# A Helical Minibinder for Thermotoga Tartrate Dehydratase

A tyrosine projects from a helix of tartrate dehydratase from Thermotoga, offering a partner both an aromatic face and a hydroxyl group. It belongs to the site studied here with a 65-residue minibinder.

Target sequence: MIFLIVLKYPVSLNVIRKLKTGDVVYYTGKIVVMDRSVVDILEKYERYEGTKLYDLTGEIVVLGTFRKNKLQFQEMTEELLERLFLLGVNGVILERVRPFSATKRFSRVLFEPLEEIRGTRRVIYKTPDSKKLEELEVEKLVLRVVQDSSGKVYSKV

Starting binder sequence: QDEALSLEEKKYFRRQFRRFRRKLRRLKNSGNKEEYRKLQEKFFQVAEIYFEQLEKRGFQFSKSQ

Co-folded model of the target and the binder:
Amino acid sequence: MIFLIVLKYPVSLNVIRKLKTGDVVYYTGKIVVMDRSVVDILEKYERYEGTKLYDLTGEIVVLGTFRKNKLQFQEMTEELLERLFLLGVNGVILERVRPFSATKRFSRVLFEPLEEIRGTRRVIYKTPDSKKLEELEVEKLVLRVVQDSSGKVYSKV
Amino acid sequence: QDEALSLEEKKYFRRQFRRFRRKLRRLKNSGNKEEYRKLQEKFFQVAEIYFEQLEKRGFQFSKSQ
């Protein structure tokens, strides 16, 4: 039996919590792609002003940048992942997944792409040093759940 | 008597931020994705100016928790 899950933006937290390690999903909708330095800017604004500059609640996020139309992933840390979940992010797509404890603490998931991430890009913000936040619209992007909301990690068979 | 930002400057920026947030909420609810994205970009630009003004006047922004 082939186990296929169709996800469409926006993906509710209830749906996120039902995903299990190893699940293959076909995701359609928005992904937020941003440089890690933009996370600092969003946190700084919220800390200083008490409101959100850009609302990440419920979003699926990649930390990275596009270079020559190819997505270049940035390294994730436990601290950075926790900060994303505190900002309301529901899931993060990672190129190389190591175990993180934050998925269980925040009842969130990690994905890995099973194909090159492609879609319609729109730059929403560009820092003076050319770091970006972009919105990417994807259609049927194939993802695998590599760490689920219970903290279980996908083992390659 | 050197202030980081005058009372009037603070009022100006915070008024702009409130206007941005209200408009963005309406655009999101109406499903107007293109205008939402354009306005979101402008909001970032104004916030950047605000933080640049704060830095010029001696504020330091801590990244530590």
């Amino acid at each position: 039996m082939i186990f296929l899950i169709v996800l469409k933006y926006p993906v509710s937290l209830n749906v996120i919590r039902k995903l299990k390690t190893g699940d293959v999903v076909y995701y359609t909708g928005k992904i937020v792609v941003m440089d890690r330095s933009v996370v600092d800017i969003l946190e700084k604004y919220e800390r200083y002003e008490g409101t959100k500059l850009y609302d990440l609640t419920g979003e699926i996020v990649v930390l990275g940048t596009f270079r020559k139309n190819k997505l270049q992933f940035q390294e994730m840390t436990e601290e950075l992942l926790e900060r994303l979940f505190l900002l309301g992010v529901n899931g993060v797509i990672l190129e190389r997944v190591r175990p993180f404890s934050a998925t269980k603490r925040f009842s969130r998931v990690l994905f890995e792409p099973l194909e090159e991430i492609r879609g319609t890009r729109r730059v929403i913000y560009k820092t003076p040093d050319s770091k970006k936040l972009e919105e990417l619209e994807v259609e049927k992007l194939v993802l695998r759940v590599v760490q689920d909301s219970s903290g279980k990690v996908y083992s390659k068979v | 008597q050197d202030e980081a930002l005058s009372l009037e400057e603070k009022k100006y920026f915070r008024r702009q931020f409130r206007r941005f947030r209200r408009k963005l909420r309406r655009l999101k609810n109406s499903g107007n994705k293109e205008e939402y994205r354009k306005l979101q970009e402008k909001f970032f630009q104004v916030a950047e100016i605000y933080f640049e003004q704060l830095e010029k006047r001696g504020f330091q922004f801590s990244k530590s928790q």

The tyrosine is the target's Tyr45, and its helix also carries Ile41, Leu42, Lys44, Tyr48 and Glu49. The loop that follows supplies Thr51, Leu53 and Tyr54, while nearby strands contribute Arg122, Ile124, Tyr125, Leu133 and Glu135.

Every structure and every change in binding described here is a prediction, not a measurement. Each mutant is made from the best design so far, called the template, and is compared with it. Mutations are always in the binder.

## The aromatic residues of the binder's two helices

F44M, in the binder's second helix, scores below the starting design. Methionine keeps a hydrophobic side chain but gives up the rigid ring. Neither design is placed reliably on the target, so contacts cannot explain the difference.

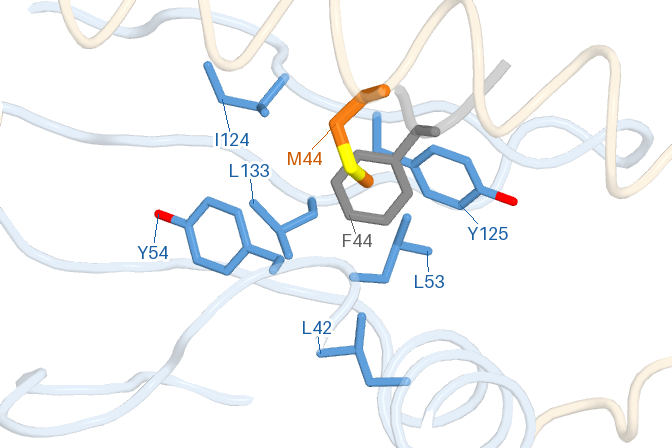
F44M, with the old side chain in gray, the new one in orange, and target residues Leu42, Leu53, Tyr54, Ile124, Tyr125 and Leu133 in blue. The close-ups each come from a single predicted structure, whose polar contacts are dashed; the text goes by what most predictions agree on, which may be fewer bonds.

Y50H, further along that helix, is predicted to be damaging. The ring becomes smaller and more polar, but the binding mode is uncertain before and after, leaving the cause open.

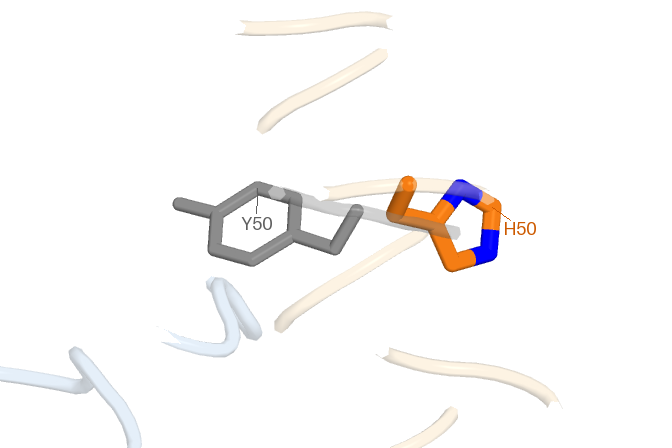
Y50H, with the old binder superimposed on the new pose and no target residue near enough to draw.

In the first helix, F17H is inferior by the score. A polar imidazole replaces a phenyl ring, and the binder still has no dependable placement to interpret. The starting design remains the template.

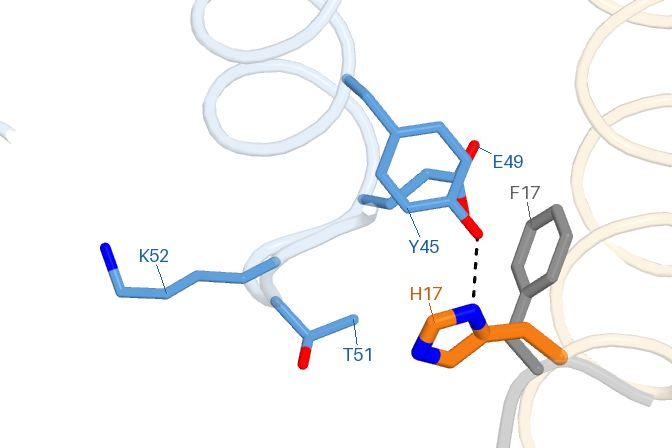
F17H beside target residues Tyr45, Glu49, Thr51 and Lys52.

## The interface from strand to helix

E41Y, in the second helix, is predicted to be advantageous. With glutamate here the binder has no well-defined position, whereas the mutant settles with Tyr41 against the target's Ile124 and Tyr125. A broad ring plausibly covers this nonpolar stretch of strand better than a carboxylate, which is costly to remove from water. The mutant becomes the template, and its contacts can now be read.

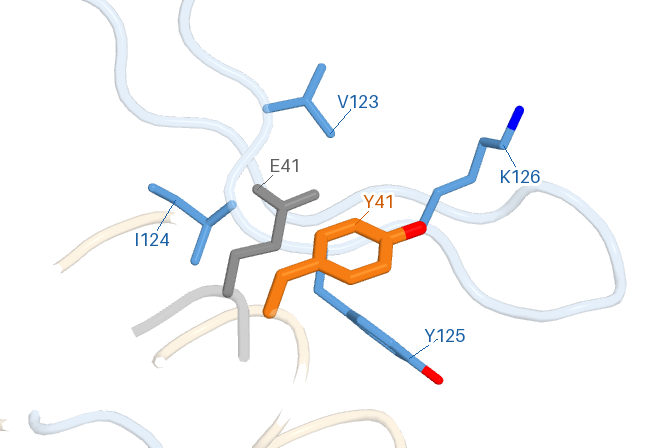
E41Y beside target residues Val123, Ile124, Tyr125 and Lys126.

F17L is predicted to destabilize the complex severely. From the first helix, the template's Phe17 rests on the target's Tyr45 and Glu49; with leucine, the binder's placement becomes uncertain. Since histidine also falls short here, the position probably needs a ring that is both flat and nonpolar.

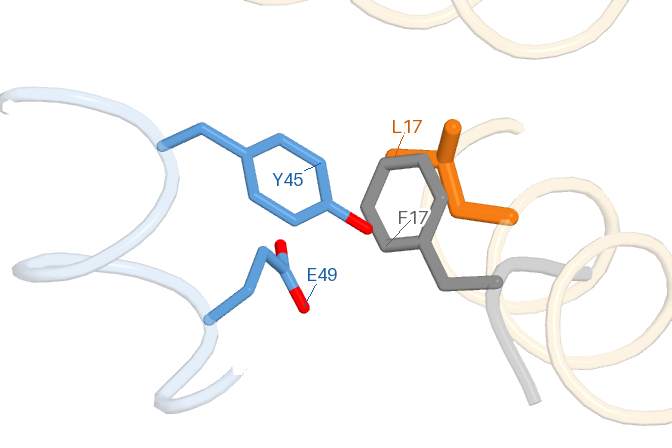
F17L with the target's Tyr45 and Glu49.

The F44V mutant scores far below the template. The binder's Phe44 sits where the target's helix, loop and strands meet, among Leu42, Leu53, Tyr54, Tyr125 and Leu133. Valine yields no reliable complex. It is probably too short to span this hydrophobic pocket, and its branched shape is also less suited to a helix.

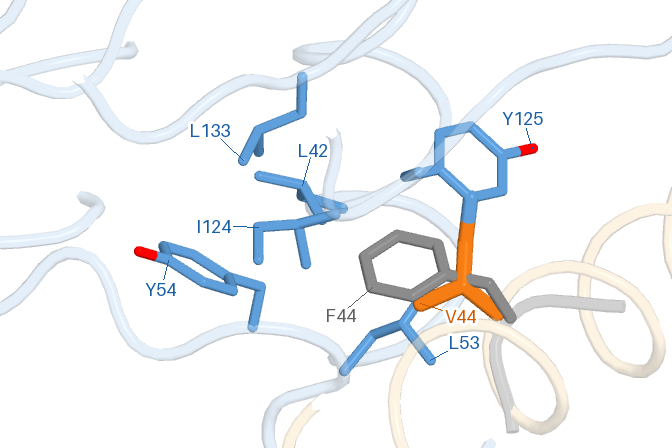
F44V among target residues Leu42, Leu53, Tyr54, Ile124, Tyr125 and Leu133.

E55L is predicted to be damaging. Late in the second helix, Glu55 forms a salt bridge with the target's Lys44. Leucine cannot pair with that charge, and the mutant's docking is unresolved, which suggests that the bridge helps locate this end of the helix.

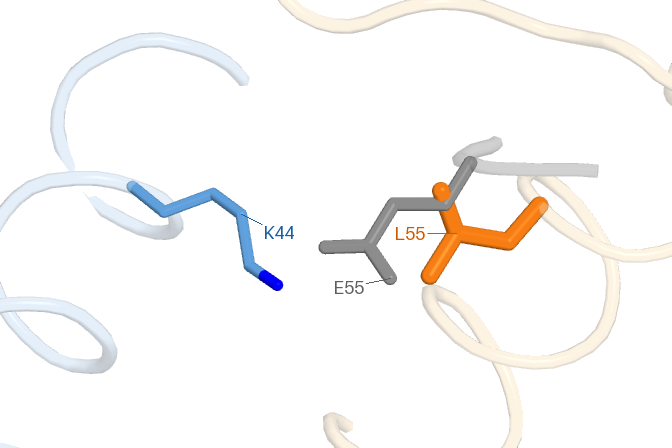
E55L opposite the target's Lys44.

## Around the target's Tyr45 and the adjoining loop

R21A is greatly inferior by the score. Arg21 reaches from the binder's first helix to hydrogen-bond with the target's Tyr45 and Thr51, and also lies against the threonine. Alanine has neither the length nor the side-chain donors for this, a likely reason that the binding mode loses definition.

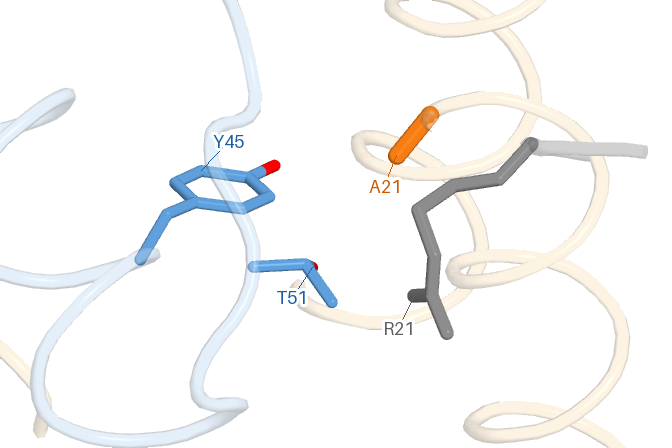
R21A with target residues Tyr45 and Thr51.

A47Y is predicted to destabilize the complex strongly. On the second helix, the methyl group of Ala47 fits against the target's Tyr45 and Leu53. No convincing arrangement emerges with tyrosine, presumably because the two proteins approach too closely here to admit a ring.

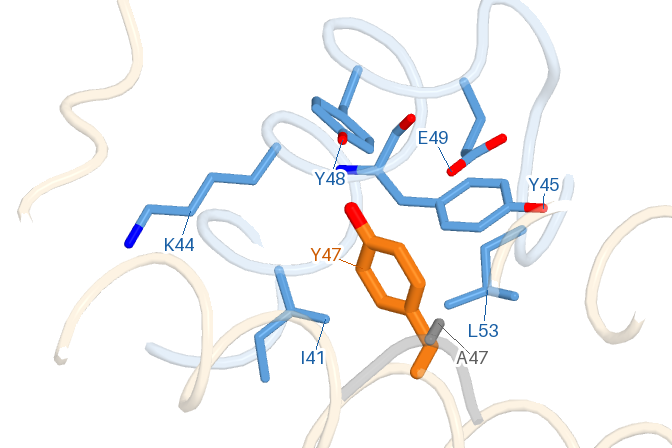
A47Y amid target residues Ile41, Lys44, Tyr45, Tyr48, Glu49 and Leu53.

One helical turn back, F43L scores below the template. The binder's Phe43 touches both Tyr45 and Leu53 of the target, while leucine retains only Leu53. The complex stays well defined, so the penalty plausibly reflects the lost aromatic contact with Tyr45.

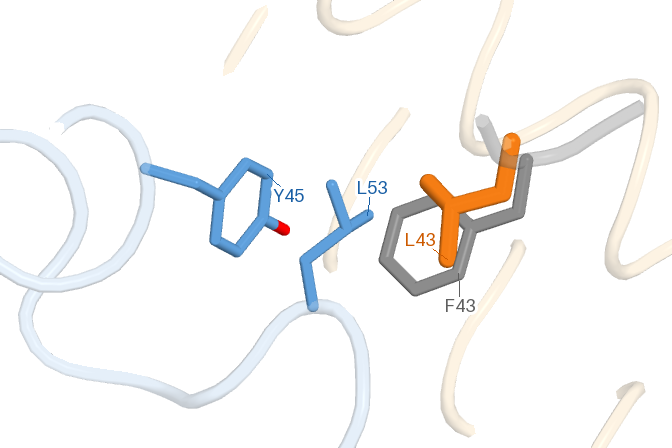
F43L next to the target's Tyr45 and Leu53.

R21F is predicted to be highly damaging. Phenylalanine is bulky, but it cannot reproduce the arginine's hydrogen bonds to the target's Tyr45 and Thr51, and the binder's position falls into doubt. Read alongside R21A, this suggests that size alone cannot replace a long hydrogen-bond donor.

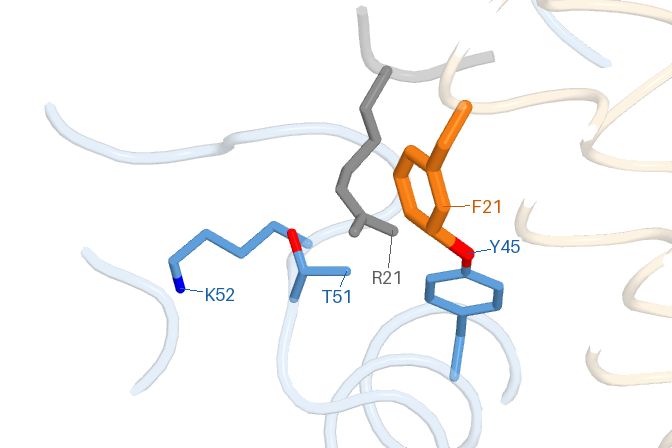
R21F near target residues Tyr45, Thr51 and Lys52.

## The hydrophobic pocket and its rim

F44K scores far below the template, which still carries only E41Y. The ring that occupies the target's pocket gives way to a flexible, charged chain, and no trustworthy placement remains. Burying an ammonium group among the target's Leu42, Leu53 and Leu133 would be expected to cost much energy.

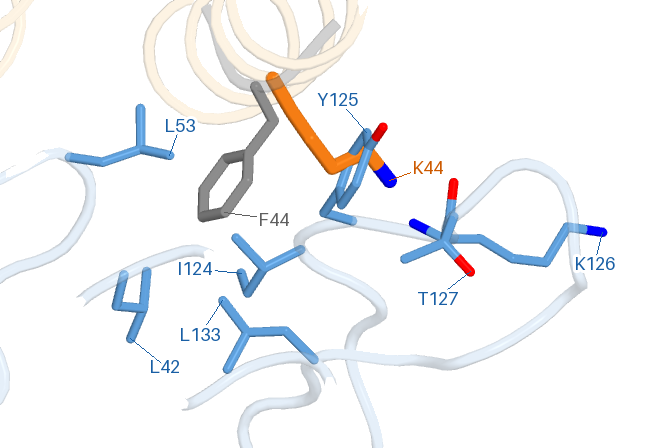
F44K superimposed on the template's pose, with target residues including Leu42, Leu53, Tyr125 and Leu133.

The F44G mutant is also far inferior by the score. Glycine removes the side chain that fills the pocket, and the docking becomes indeterminate. An empty pocket and a more flexible helix may both contribute.

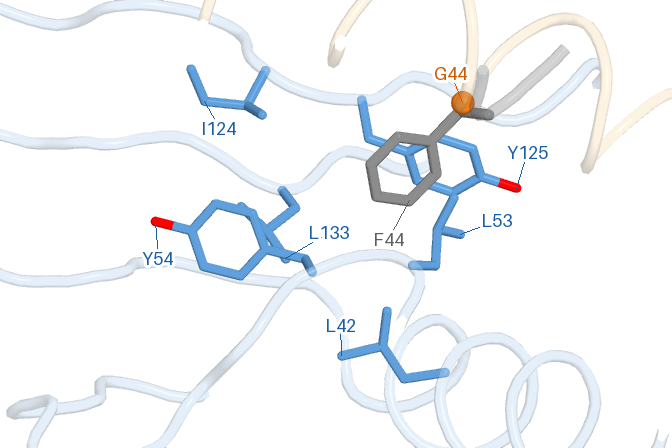
F44G with target residues Leu42, Leu53, Tyr54, Ile124, Tyr125 and Leu133.

E48A is predicted to destabilize the complex greatly. Glu48, a turn beyond Phe44 in the binder, leans on the target's Tyr125 and forms a hydrogen bond with it. The alanine mutant lacks a settled binding mode. Glutamate seems to suit this rim because its methylene groups can meet the ring while its carboxylate accepts a hydrogen bond.

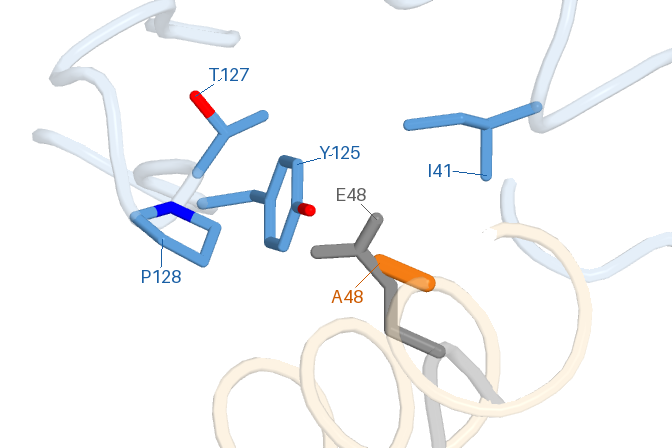
E48A beside target residues Ile41, Tyr125, Thr127 and Pro128.

F44P is predicted to be severely damaging. The phenyl ring's pocket contacts go, and no credible arrangement replaces them. Proline also lacks a backbone amide hydrogen, so it may distort the second helix in the middle of its binding face.

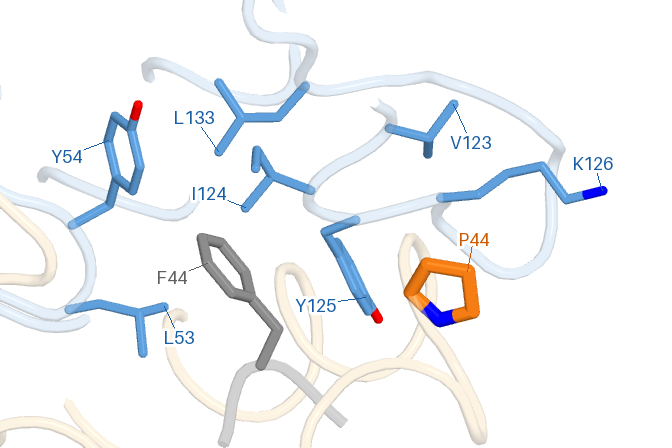
F44P superimposed on the template's pose, with target residues including Leu53, Tyr54, Tyr125 and Leu133.

F44Y scores far below the template. Only a hydroxyl is added to the ring in the pocket, yet the binder can no longer be placed with assurance. The hydroxyl may find neither room nor a partner there. Together, the substitutions at this position point to a pocket closely matched to phenylalanine.

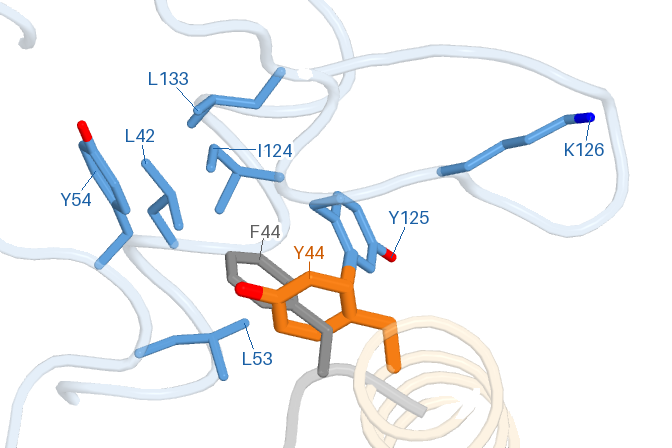
F44Y among target residues including Leu42, Leu53, Tyr54, Tyr125 and Leu133.

## The flanks of the interface and the surface beyond

F51L is predicted to stabilize the complex greatly. On the second helix, Phe51 lies against the target's Lys44, Tyr45 and Tyr48; leucine keeps these partners and adds Ile41. Elsewhere, the binder's Arg14 gains packing against the target's Glu49, while the binder's Gln40 loses its packing against the target's Tyr54. The smaller, branched side chain may let the helices nest better, with a modest shift across the interface. F51L joins E41Y in the template.

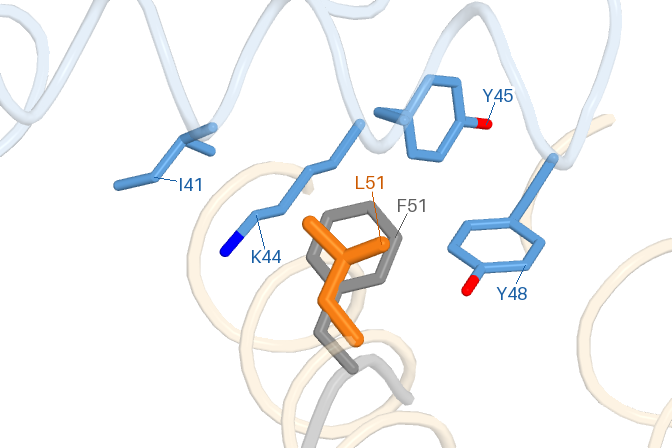
F51L against target residues Ile41, Lys44, Tyr45 and Tyr48.

R26A is predicted to be tolerated, scoring about level with the template. Neither arginine nor alanine at this first-helix position makes a persistent contact with the target, which fits the neutral result. The mutation is not carried forward.

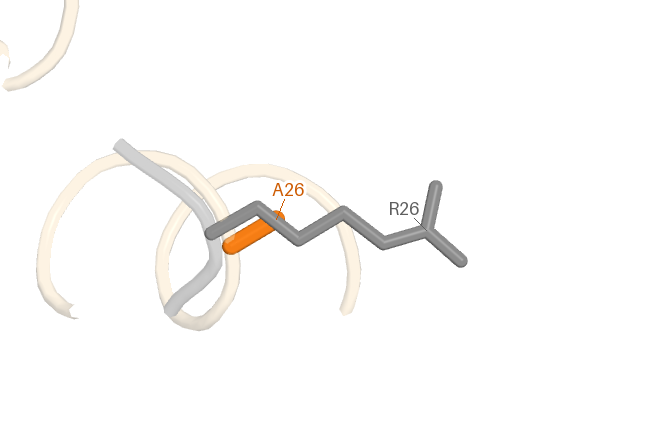
R26A, with no target residue near enough to draw.

R37Y is superior by the score. Early in the second helix, Arg37 holds its positive charge close to that of the target's Arg122. Tyrosine instead lies against the target's Arg122 and Ile124 and hydrogen-bonds to its Glu135. Nearby, the binder's Glu34 gains a salt bridge to that same arginine. The binder's Gln40 leaves the target's Ile124, returns to Tyr54 and hydrogen-bonds to the backbone of Leu53. Relief of repulsion and the new contacts probably both help, and the mutation is kept.

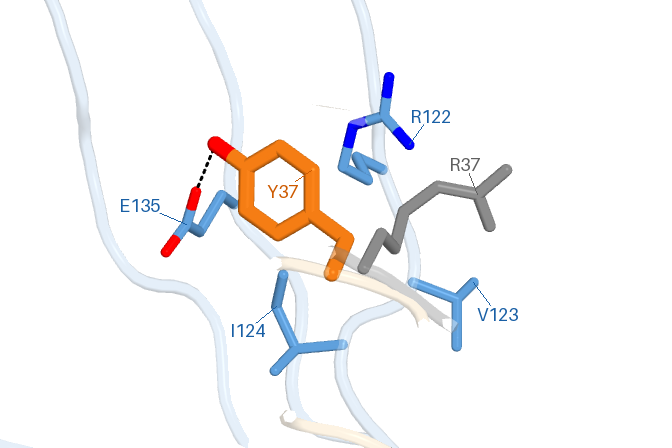
R37Y beside target residues Arg122, Val123, Ile124 and Glu135.

## The whole interface

The best design combines R37Y, E41Y and F51L. It scores far above the starting design, and its interface is predicted with confidence.

Final binder sequence: QDEALSLEEKKYFRRQFRRFRRKLRRLKNSGNKEEYYKLQYKFFQVAEIYLEQLEKRGFQFSKSQ

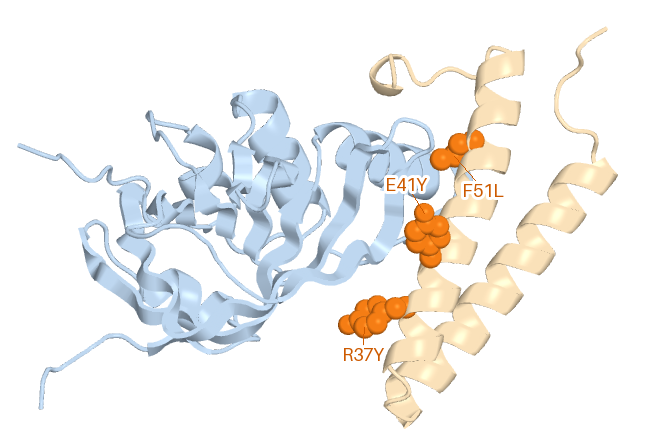
The final complex, with the target in pale blue, the binder in pale orange and the side chains changed by R37Y, E41Y and F51L as orange spheres.

The predictions favor a binder that anchors Phe44 in the pocket between the target's helix, loop and strands. Around the target's Tyr45, they favor phenyl rings at binder positions 17 and 43, a small residue at 47, and leucine over phenylalanine at 51. Along the target's strands, tyrosines at binder positions 37 and 41 combine packing with hydrogen bonding, the latter reaching the backbone of the target's Lys126 in the final model.

Around this core, the predictions favor matched polar partners: the binder's Arg21 for the target's Thr51, Glu48 for its Tyr125, and Glu55 for its Lys44. Salt bridges from the binder's Arg14 and Glu34 to the target's Glu49 and Arg122 also appear, although no mutant tests them.

The changes they disfavor in the binder are replacing Phe44, even with tyrosine, crowding position 47, shrinking the rings at 17 and 43, and exchanging the polar residues at 21, 48 and 55 for nonpolar ones. A positive charge at position 37, facing the target's Arg122, also appears best avoided.